# Side-chain replacements in a nanobody directed at FabL

The target was enoyl-[acyl-carrier-protein] reductase [NADPH] FabL.

Target sequence: MTTHTLEGKNVLIAGGGKNLGGLVARQVAEAGANVAIHYNSESSRPDAEETLAAVEAAGVKGVLLTGDLTQPANVEKLFADAASALGPIDIAFNTVGKVLRKPIVETTEEEFDEMFAVNAKAAYFFIKEAGKNLADNGKIVTMATSLLAAFTDGYSTYAGGKAPVEHFTRAAAKEYAERGISVVTLAPGPMDTPFLYGQETPERVEFLKSQAMGDQLTKIEDIAPIVRFLTTDGWWITGQTIFPNGGFSTR

Starting nanobody, numbered sequentially rather than by an antibody scheme: QVQLQESGGGLVQAGGSLRLSCAASAAIFENYTMGWYRQAPGKERAAAAAAGSNGNTYAADSVKGRFTISRDNAKNTVYLQMNSLKPEDTAVYYCAADSGDYSDVDYWGQGTQVTVSS

This is the structural model for those sequences.
Amino acid sequence: MTTHTLEGKNVLIAGGGKNLGGLVARQVAEAGANVAIHYNSESSRPDAEETLAAVEAAGVKGVLLTGDLTQPANVEKLFADAASALGPIDIAFNTVGKVLRKPIVETTEEEFDEMFAVNAKAAYFFIKEAGKNLADNGKIVTMATSLLAAFTDGYSTYAGGKAPVEHFTRAAAKEYAERGISVVTLAPGPMDTPFLYGQETPERVEFLKSQAMGDQLTKIEDIAPIVRFLTTDGWWITGQTIFPNGGFSTR
Amino acid sequence: QVQLQESGGGLVQAGGSLRLSCAASAAIFENYTMGWYRQAPGKERAAAAAAGSNGNTYAADSVKGRFTISRDNAKNTVYLQMNSLKPEDTAVYYCAADSGDYSDVDYWGQGTQVTVSS
Repeated sequence: MTTHTLEGKNVLIAGGGKNLGGLVARQVAEAGANVAIHYNSESSRPDAEETLAAVEAAGVKGVLLTGDLTQPANVEKLFADAASALGPIDIAFNTVGKVLRKPIVETTEEEFDEMFAVNAKAAYFFIKEAGKNLADNGKIVTMATSLLAAFTDGYSTYAGGKAPVEHFTRAAAKEYAERGISVVTLAPGPMDTPFLYGQETPERVEFLKSQAMGDQLTKIEDIAPIVRFLTTDGWWITGQTIFPNGGFSTR
Repeated sequence: QVQLQESGGGLVQAGGSLRLSCAASAAIFENYTMGWYRQAPGKERAAAAAAGSNGNTYAADSVKGRFTISRDNAKNTVYLQMNSLKPEDTAVYYCAADSGDYSDVDYWGQGTQVTVSS
């Protein structure tokens, strides 16, 4: 067994309506995979519909699914509905996350609980349901942050909430190994997005750029091909956290 | 039940000005990057400006120097002051609230039309 291909495969993408998840949805569809696109809120449905249209235009099946993935019952339903629509799911990719920048002494219990619910709990149950429902020889890809290997002030709940995902990945890779299911986490660096530019001063943005090759921030176009590689030729990479950040940090 | 409500759109001649407003519920305003996106006919929705909860602001190159975003935390409102308007600024303008890293914008408003005549 030396080659994994996407043709005829069924891919579930949590947070697949736009941005990184949407770009991955389009790329795997172009490679012949059917795609279940999850989006979180009704206001995001138009973007998810555009991604669905692009998936269907590639000549494959697509479906839109929704739900708040901080609720484990909704994660279970997501996998059931995806399988009902497409057949057995081969690949599961979770992009759902939330950022909070706030000093520890100013962070409320509610903010802490929400950060861990979205970043840690949702990821854990995504991995659990993927383990229960994925076809043999499948792939699970999750997201963390380069802040696991770098430091920026105010991200205690963000980095803290993403840190467990690395260890969930290690455990899942071992537990799912006899079924040939590969499990990996990606931890990109600072992203070229309006969110970043709204959070950081121009001087700080230039500093962040200076820490990576070519004085650039990470773009979704840098990450989506890596996701595609990990689901195909990179299947042998399992139990690992990979930091595609242009050298922003090392580990 | 998160709500974003835009106002202030309309028809204006080239070179004119408009000020857009977006009222947000208190629950999302405090910890979100608020932004203005626009969708011109036949184009994808694209970011025009953003304002972080910490007071930092951003404007896309195509509108830099002409559009200014500001936020009023006491009123849970974000504004887009649009000066020196050009016909190519014609679009539906959407308010957005974003707390994500790689995922979709969390919440969108319904949009307000801006039309710039030559």

All structures were computer models, and the effects on binding were predicted from them rather than measured.

## Round 1

The starting nanobody, the first reference, received Y32->F/N56->S/Y102->R. Its Y32 had hydrogen-bonded to target K98 and its N56 to the target Q199 backbone, while Y102 in CDR3 lay against target L20, M143 and P188.

The combination was likely a major setback, and no reliable binding mode emerged. Placing arginine among nonpolar residues may have been costly, although its effect was not isolated.

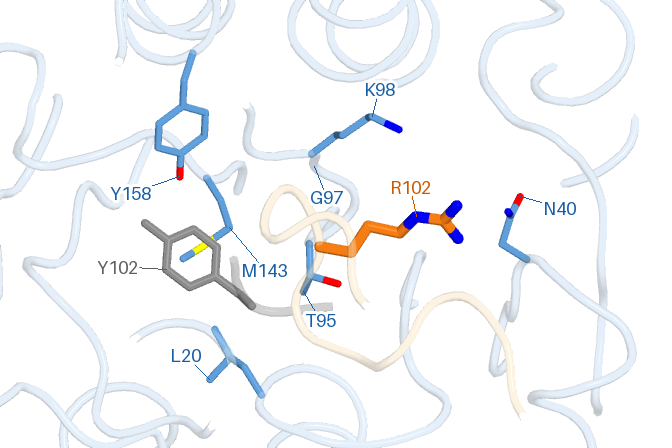
Y102->R overlaid on the earlier pose, with the old side chain gray, the new one orange and target residues, including L20 and M143, blue. Dashes in these pictures mark polar contacts in a single prediction; only those that persist from model to model count as bonds in the text.

## Round 2

Y58->S/S103->Q/D106->T replaced binder residues that had, respectively, rested on target Y197, made a backbone hydrogen bond to target N19 and grazed target S41, S43 and S44.

In this variant, predicted binding was far weaker than in the reference. The complex could not be modelled with confidence, and losing the aromatic partner of target Y197 was one possible cause.

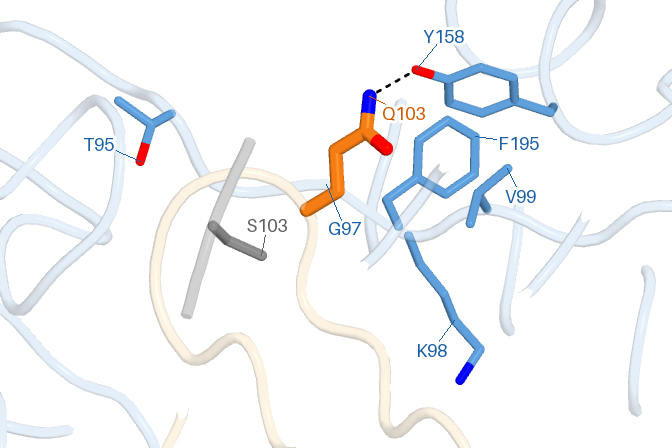
S103->Q near target G97, K98 and V99.

## Round 3

Y58->W/V105->Y/D106->S altered the ring beside target Y197, a valine whose backbone bonded to target S44, and an aspartate at the edge of the interface.

After these replacements, the binder was predicted to bind more tightly, and it became the reference. Binder W58 kept the contact with target Y197, binder Y105 lay against target K98 and V118, and binder S106 hydrogen-bonded to target K18. The larger aromatics probably buried more surface, but no single replacement could be credited.

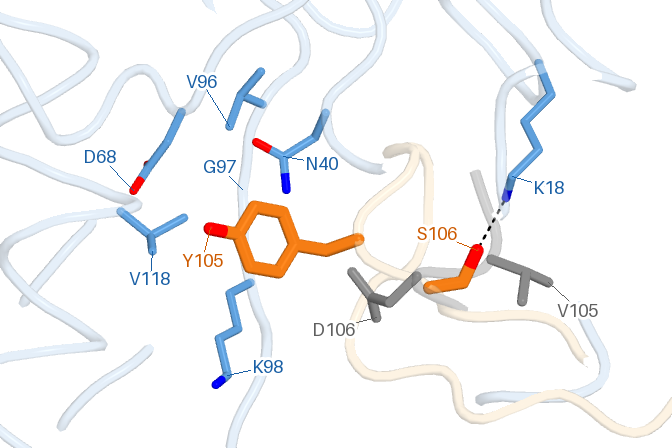
V105->Y/D106->S near target K18, K98 and V118, with the old binder overlaid on the new pose.

## Round 4

N54->S/S99->G shortened an asparagine bonded to the target Q199 backbone and a serine that touched target K98 and paired backbones with target V99.

The pair was likely a severe setback, leaving the binder's placement uncertain. Glycine can make the same backbone bond, so added loop flexibility or lost side-chain contacts seemed likelier causes.

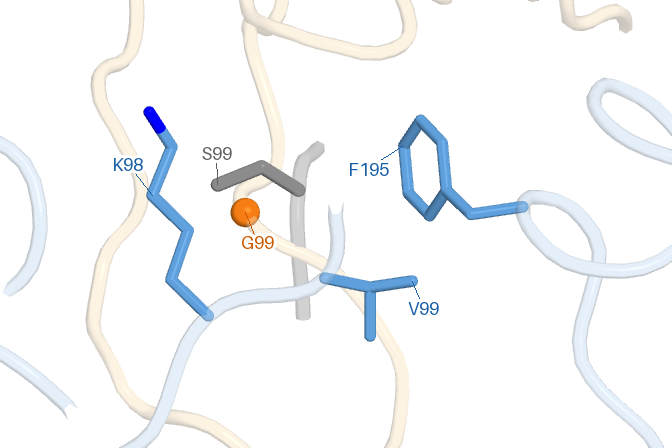
S99->G beside target K98, V99 and F195.

## Round 5

Before D98->P/S103->E, binder D98 had only brushed target F195, while binder S103 hydrogen-bonded to target N19 and G97.

The variant's modelled association was much weaker than the reference's. Binder E103 bonded to target S44 instead, and CDR1 lost contacts with target L100 and K102. A larger, charged side chain or proline's backbone constraint may have shifted CDR3.

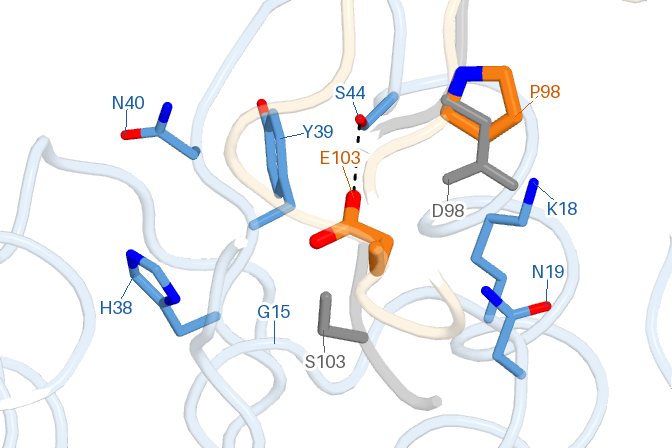
D98->P/S103->E with target K18, N19 and S44.

## Round 6

D98->G/S106->K/Y107->N changed CDR3 residues that had, in order, skimmed target F195, hydrogen-bonded to target K18 and leaned on target S41.

Afterwards, the binder was expected to bind far more loosely. Its K106 bonded to target N19 and D192, its N107 made only glancing contacts, and CDR1 again parted from target L100 and K102. Repulsion between the new lysine and target K18 may have contributed.

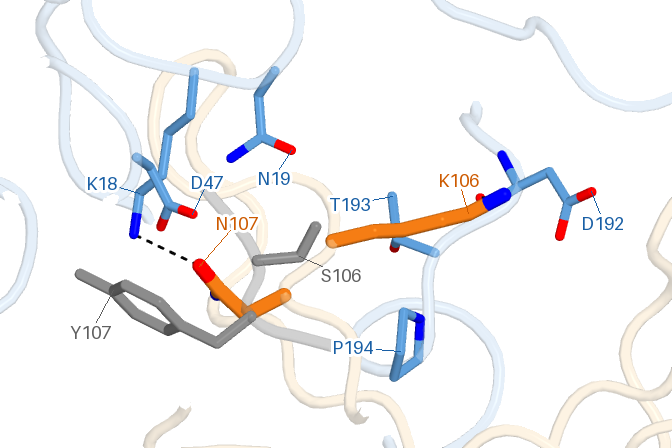
S106->K/Y107->N near target K18, N19 and D192, with the old binder overlaid on the new pose.

## Round 7

Y32->F/T33->V removed hydroxyl groups from CDR1. Binder Y32 had hydrogen-bonded to target K98, and binder T33 had bonded to target Q199 while touching F195.

This was likely an improvement and was carried forward. Binder F32 only grazed target K98, whereas binder V33 nestled against target F195, G198 and Q199. Nonpolar packing there apparently outweighed the lost hydrogen bonds, although the replacements were not tested separately.

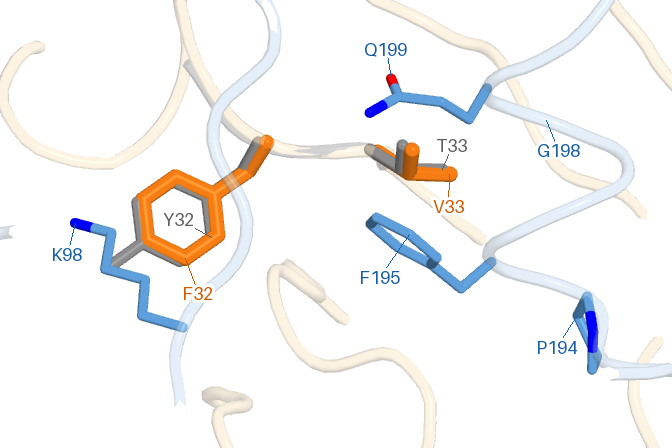
Y32->F/T33->V with target K98, F195, G198 and Q199.

## Round 8

N54->I/D101->G replaced an asparagine lying loosely by target G198 and Q199 and an aspartate resting on target M191.

Computed binding was much weaker than in the reference. Neither new residue made substantial contact, and binder Y102 lost interactions with target L20, K162 and P188. This suggested that binder D101 helped position its aromatic neighbor.

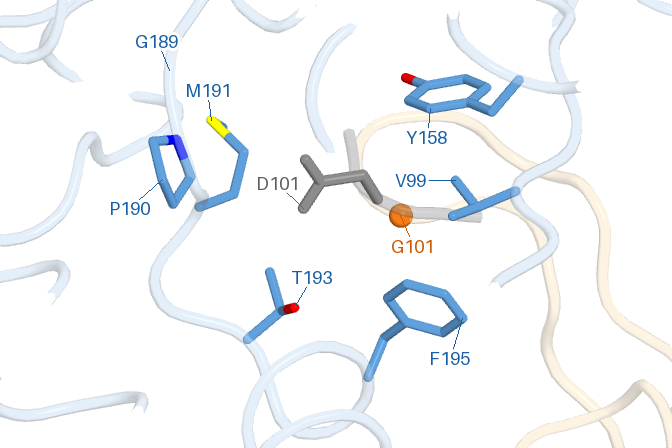
D101->G among target V99, Y158 and M191.

## Round 9

Next came N31->T/N54->D/G100->I. Binder N31 had contacted target L100 and E111, while binder N54 and G100 scarcely reached the target.

After the change, the binder was predicted to bind more tightly and became the reference. Its I100 fitted against target V99, F195, L196 and Q199, with a backbone bond to T193. Binder T31 hydrogen-bonded to target K98, and binder D54 stayed peripheral. Filling a largely hydrophobic space was a plausible reason, though the gain belonged to the whole set.

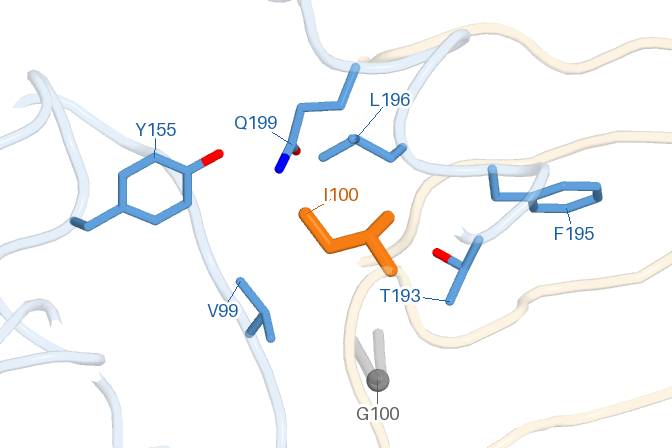
G100->I among target V99, F195, L196 and Q199, with the old binder overlaid on the new pose.

## Round 10

W58->Y/I100->F exchanged the tryptophan on target Y197 and the isoleucine against target V99, F195, L196 and Q199.

The exchange was likely a setback. Both new residues kept those partners, but binder D101 lost hydrogen bonds to target N19 and Y158. Phenylalanine may have nudged the loop aside, or tyrosine may have covered target Y197 less well.

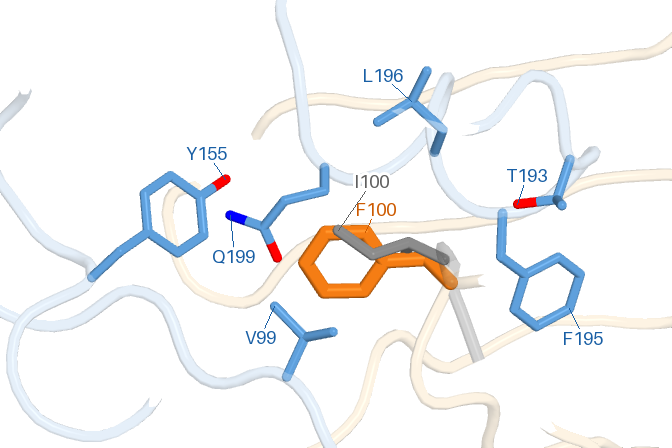
I100->F beside target V99, F195 and L196.

## Round 11

G52->L/Y105->L replaced a glycine that paired backbones with target G198 and a tyrosine lying on target N40, K98 and V118.

This variant was predicted to hold the target far more weakly than the reference. Binder L52 met target Q199 but lacked the backbone bond, and binder L105 lost target V118. The close backbone approach may have required glycine's small size.

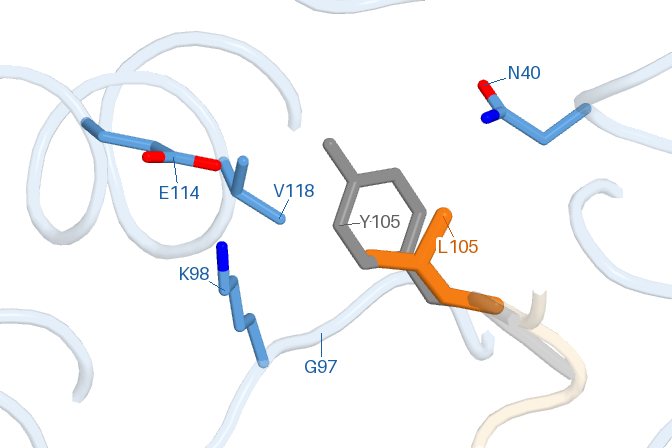
Y105->L near target N40, K98 and V118.

## Round 12

F32->Y/Y102->T/Y105->L changed three binder aromatics. The first and last had both touched target K98, while binder Y102 lay among target L20, T95, M143 and P188 and hydrogen-bonded to target N19, L20, A144 and K162.

The resulting binder was expected to bind much more loosely. Its T102 touched target L20, M143 and M191 without those hydrogen bonds. Binder Y32 retained target K98, but binder L105 did not. Threonine was probably too short to replace the tyrosine.

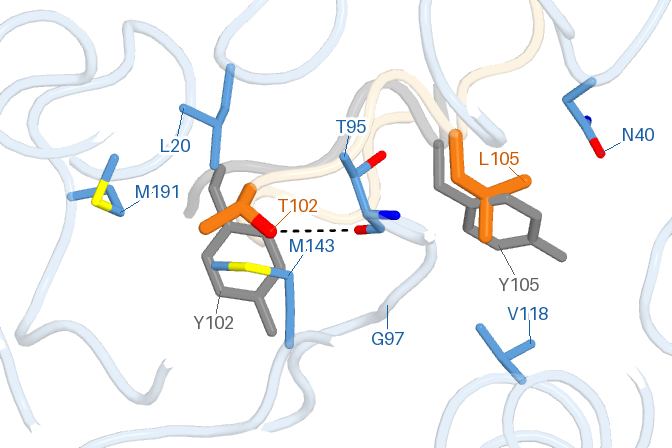
Y102->T/Y105->L with target L20, N40, V118 and M143.

## Round 13

Before N56->S/S99->R/D104->S, binder N56 had bonded to the target backbone at Y197, G198 and E200. Binder S99 had grazed target T193 and F195, and binder D104 had engaged target G15, G17 and K18.

The set was likely a large setback and gave no dependable complex. The serines may have fallen short of their backbone partners, or arginine may have lacked room.

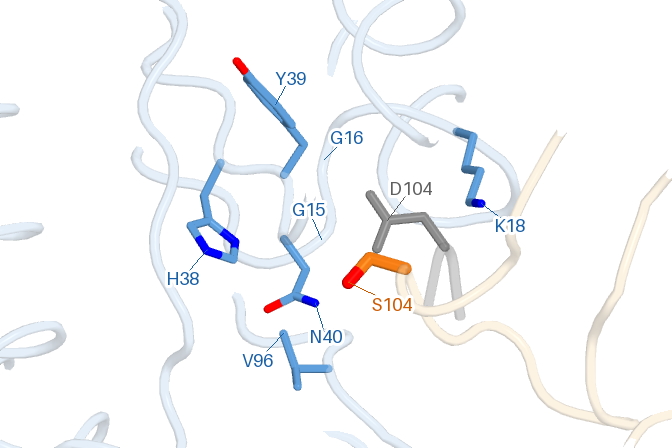
D104->S near target G15, G16 and K18.

## Round 14

Y102->P/Y105->R removed the binder tyrosines seated by target L20 and M143 and by target K98 and V118, respectively.

Expected binding was far weaker than in the reference, and the binder's position was unresolved. Proline lacks tyrosine's hydroxyl and backbone NH, which may have broken hydrogen bonds, while arginine may have been repelled by target K98.

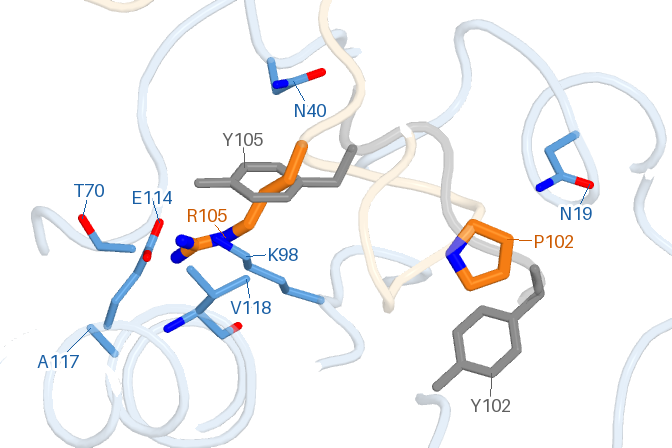
Y102->P/Y105->R overlaid on the earlier pose, near target N19, K98 and V118.

## Round 15

F32->P/G35->P/Y107->F altered binder residues that had, respectively, touched target K98, brushed target F195 and rested on target S41.

After these replacements, the binder was predicted to bind far more loosely. No trustworthy interface was obtained, but two prolines distorting CDR1 seemed a likelier cause than the lost hydroxyl.

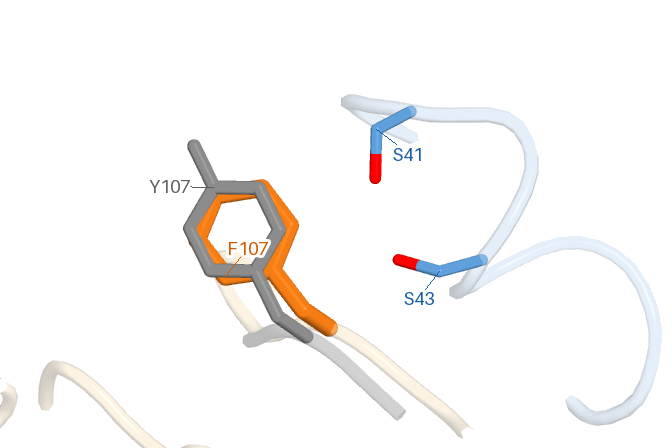
Y107->F beside target S41 and S43.

## Round 16

V33->I/Y107->N enlarged the valine against target F195, G198 and Q199 and removed the ring on target S41.

This was likely a major setback, with no convincing placement of the binder. Crowding at binder position 33 or lost aromatic packing at 107 could have been responsible.

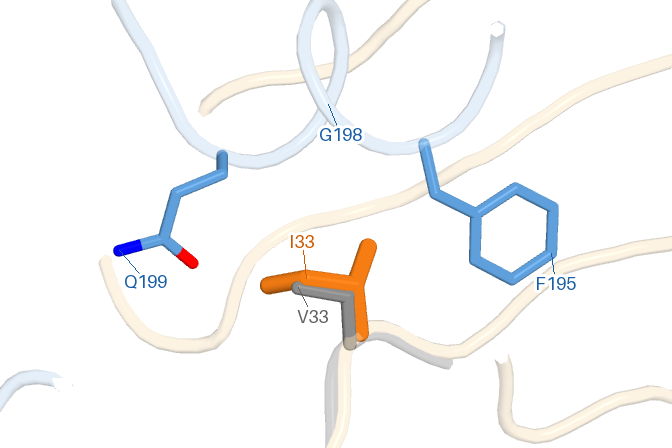
V33->I against target F195, G198 and Q199.

## Final design and predicted preferences

The round 9 design was best overall and was predicted to bind far better than the start. It carried N31->T/Y32->F/T33->V/N54->D/Y58->W/G100->I/V105->Y/D106->S.

Final sequence: QVQLQESGGGLVQAGGSLRLSCAASAAIFETFVMGWYRQAPGKERAAAAAAGSDGNTWAADSVKGRFTISRDNAKNTVYLQMNSLKPEDTAVYYCAADSIDYSDYSYWGQGTQVTVSS

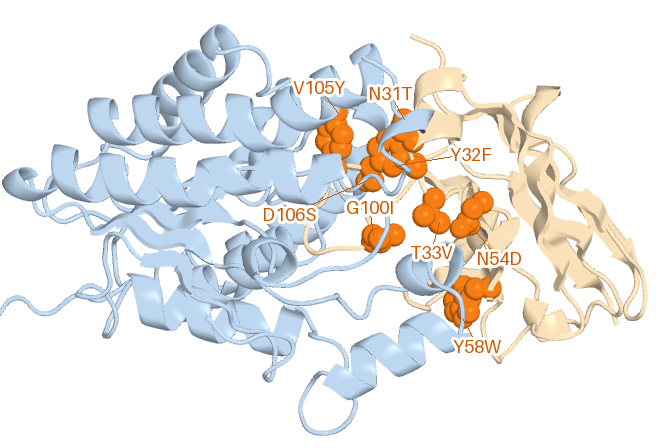
The final complex, with the target pale blue, the binder pale orange and the side chains differing from the start as orange spheres.

Because replacements were always grouped, preferences at single positions remained inferences. The predictions favored nonpolar cover for the target's F195 to Q199 stretch, supplied by binder V33, W58 and I100, with binder G52 and N56 bonding to its backbone. In CDR3, they favored tyrosine at 102 for both packing and hydrogen bonds, flanked by the short polar D101, S103 and D104, and another tyrosine at 105 against target K98 and V118.

They disfavored combinations that put proline or new glycine into the binding loops, added long charged side chains to CDR3, enlarged binder G52, shortened binder N56 or removed the rings at binder positions 58, 102, 105 and 107.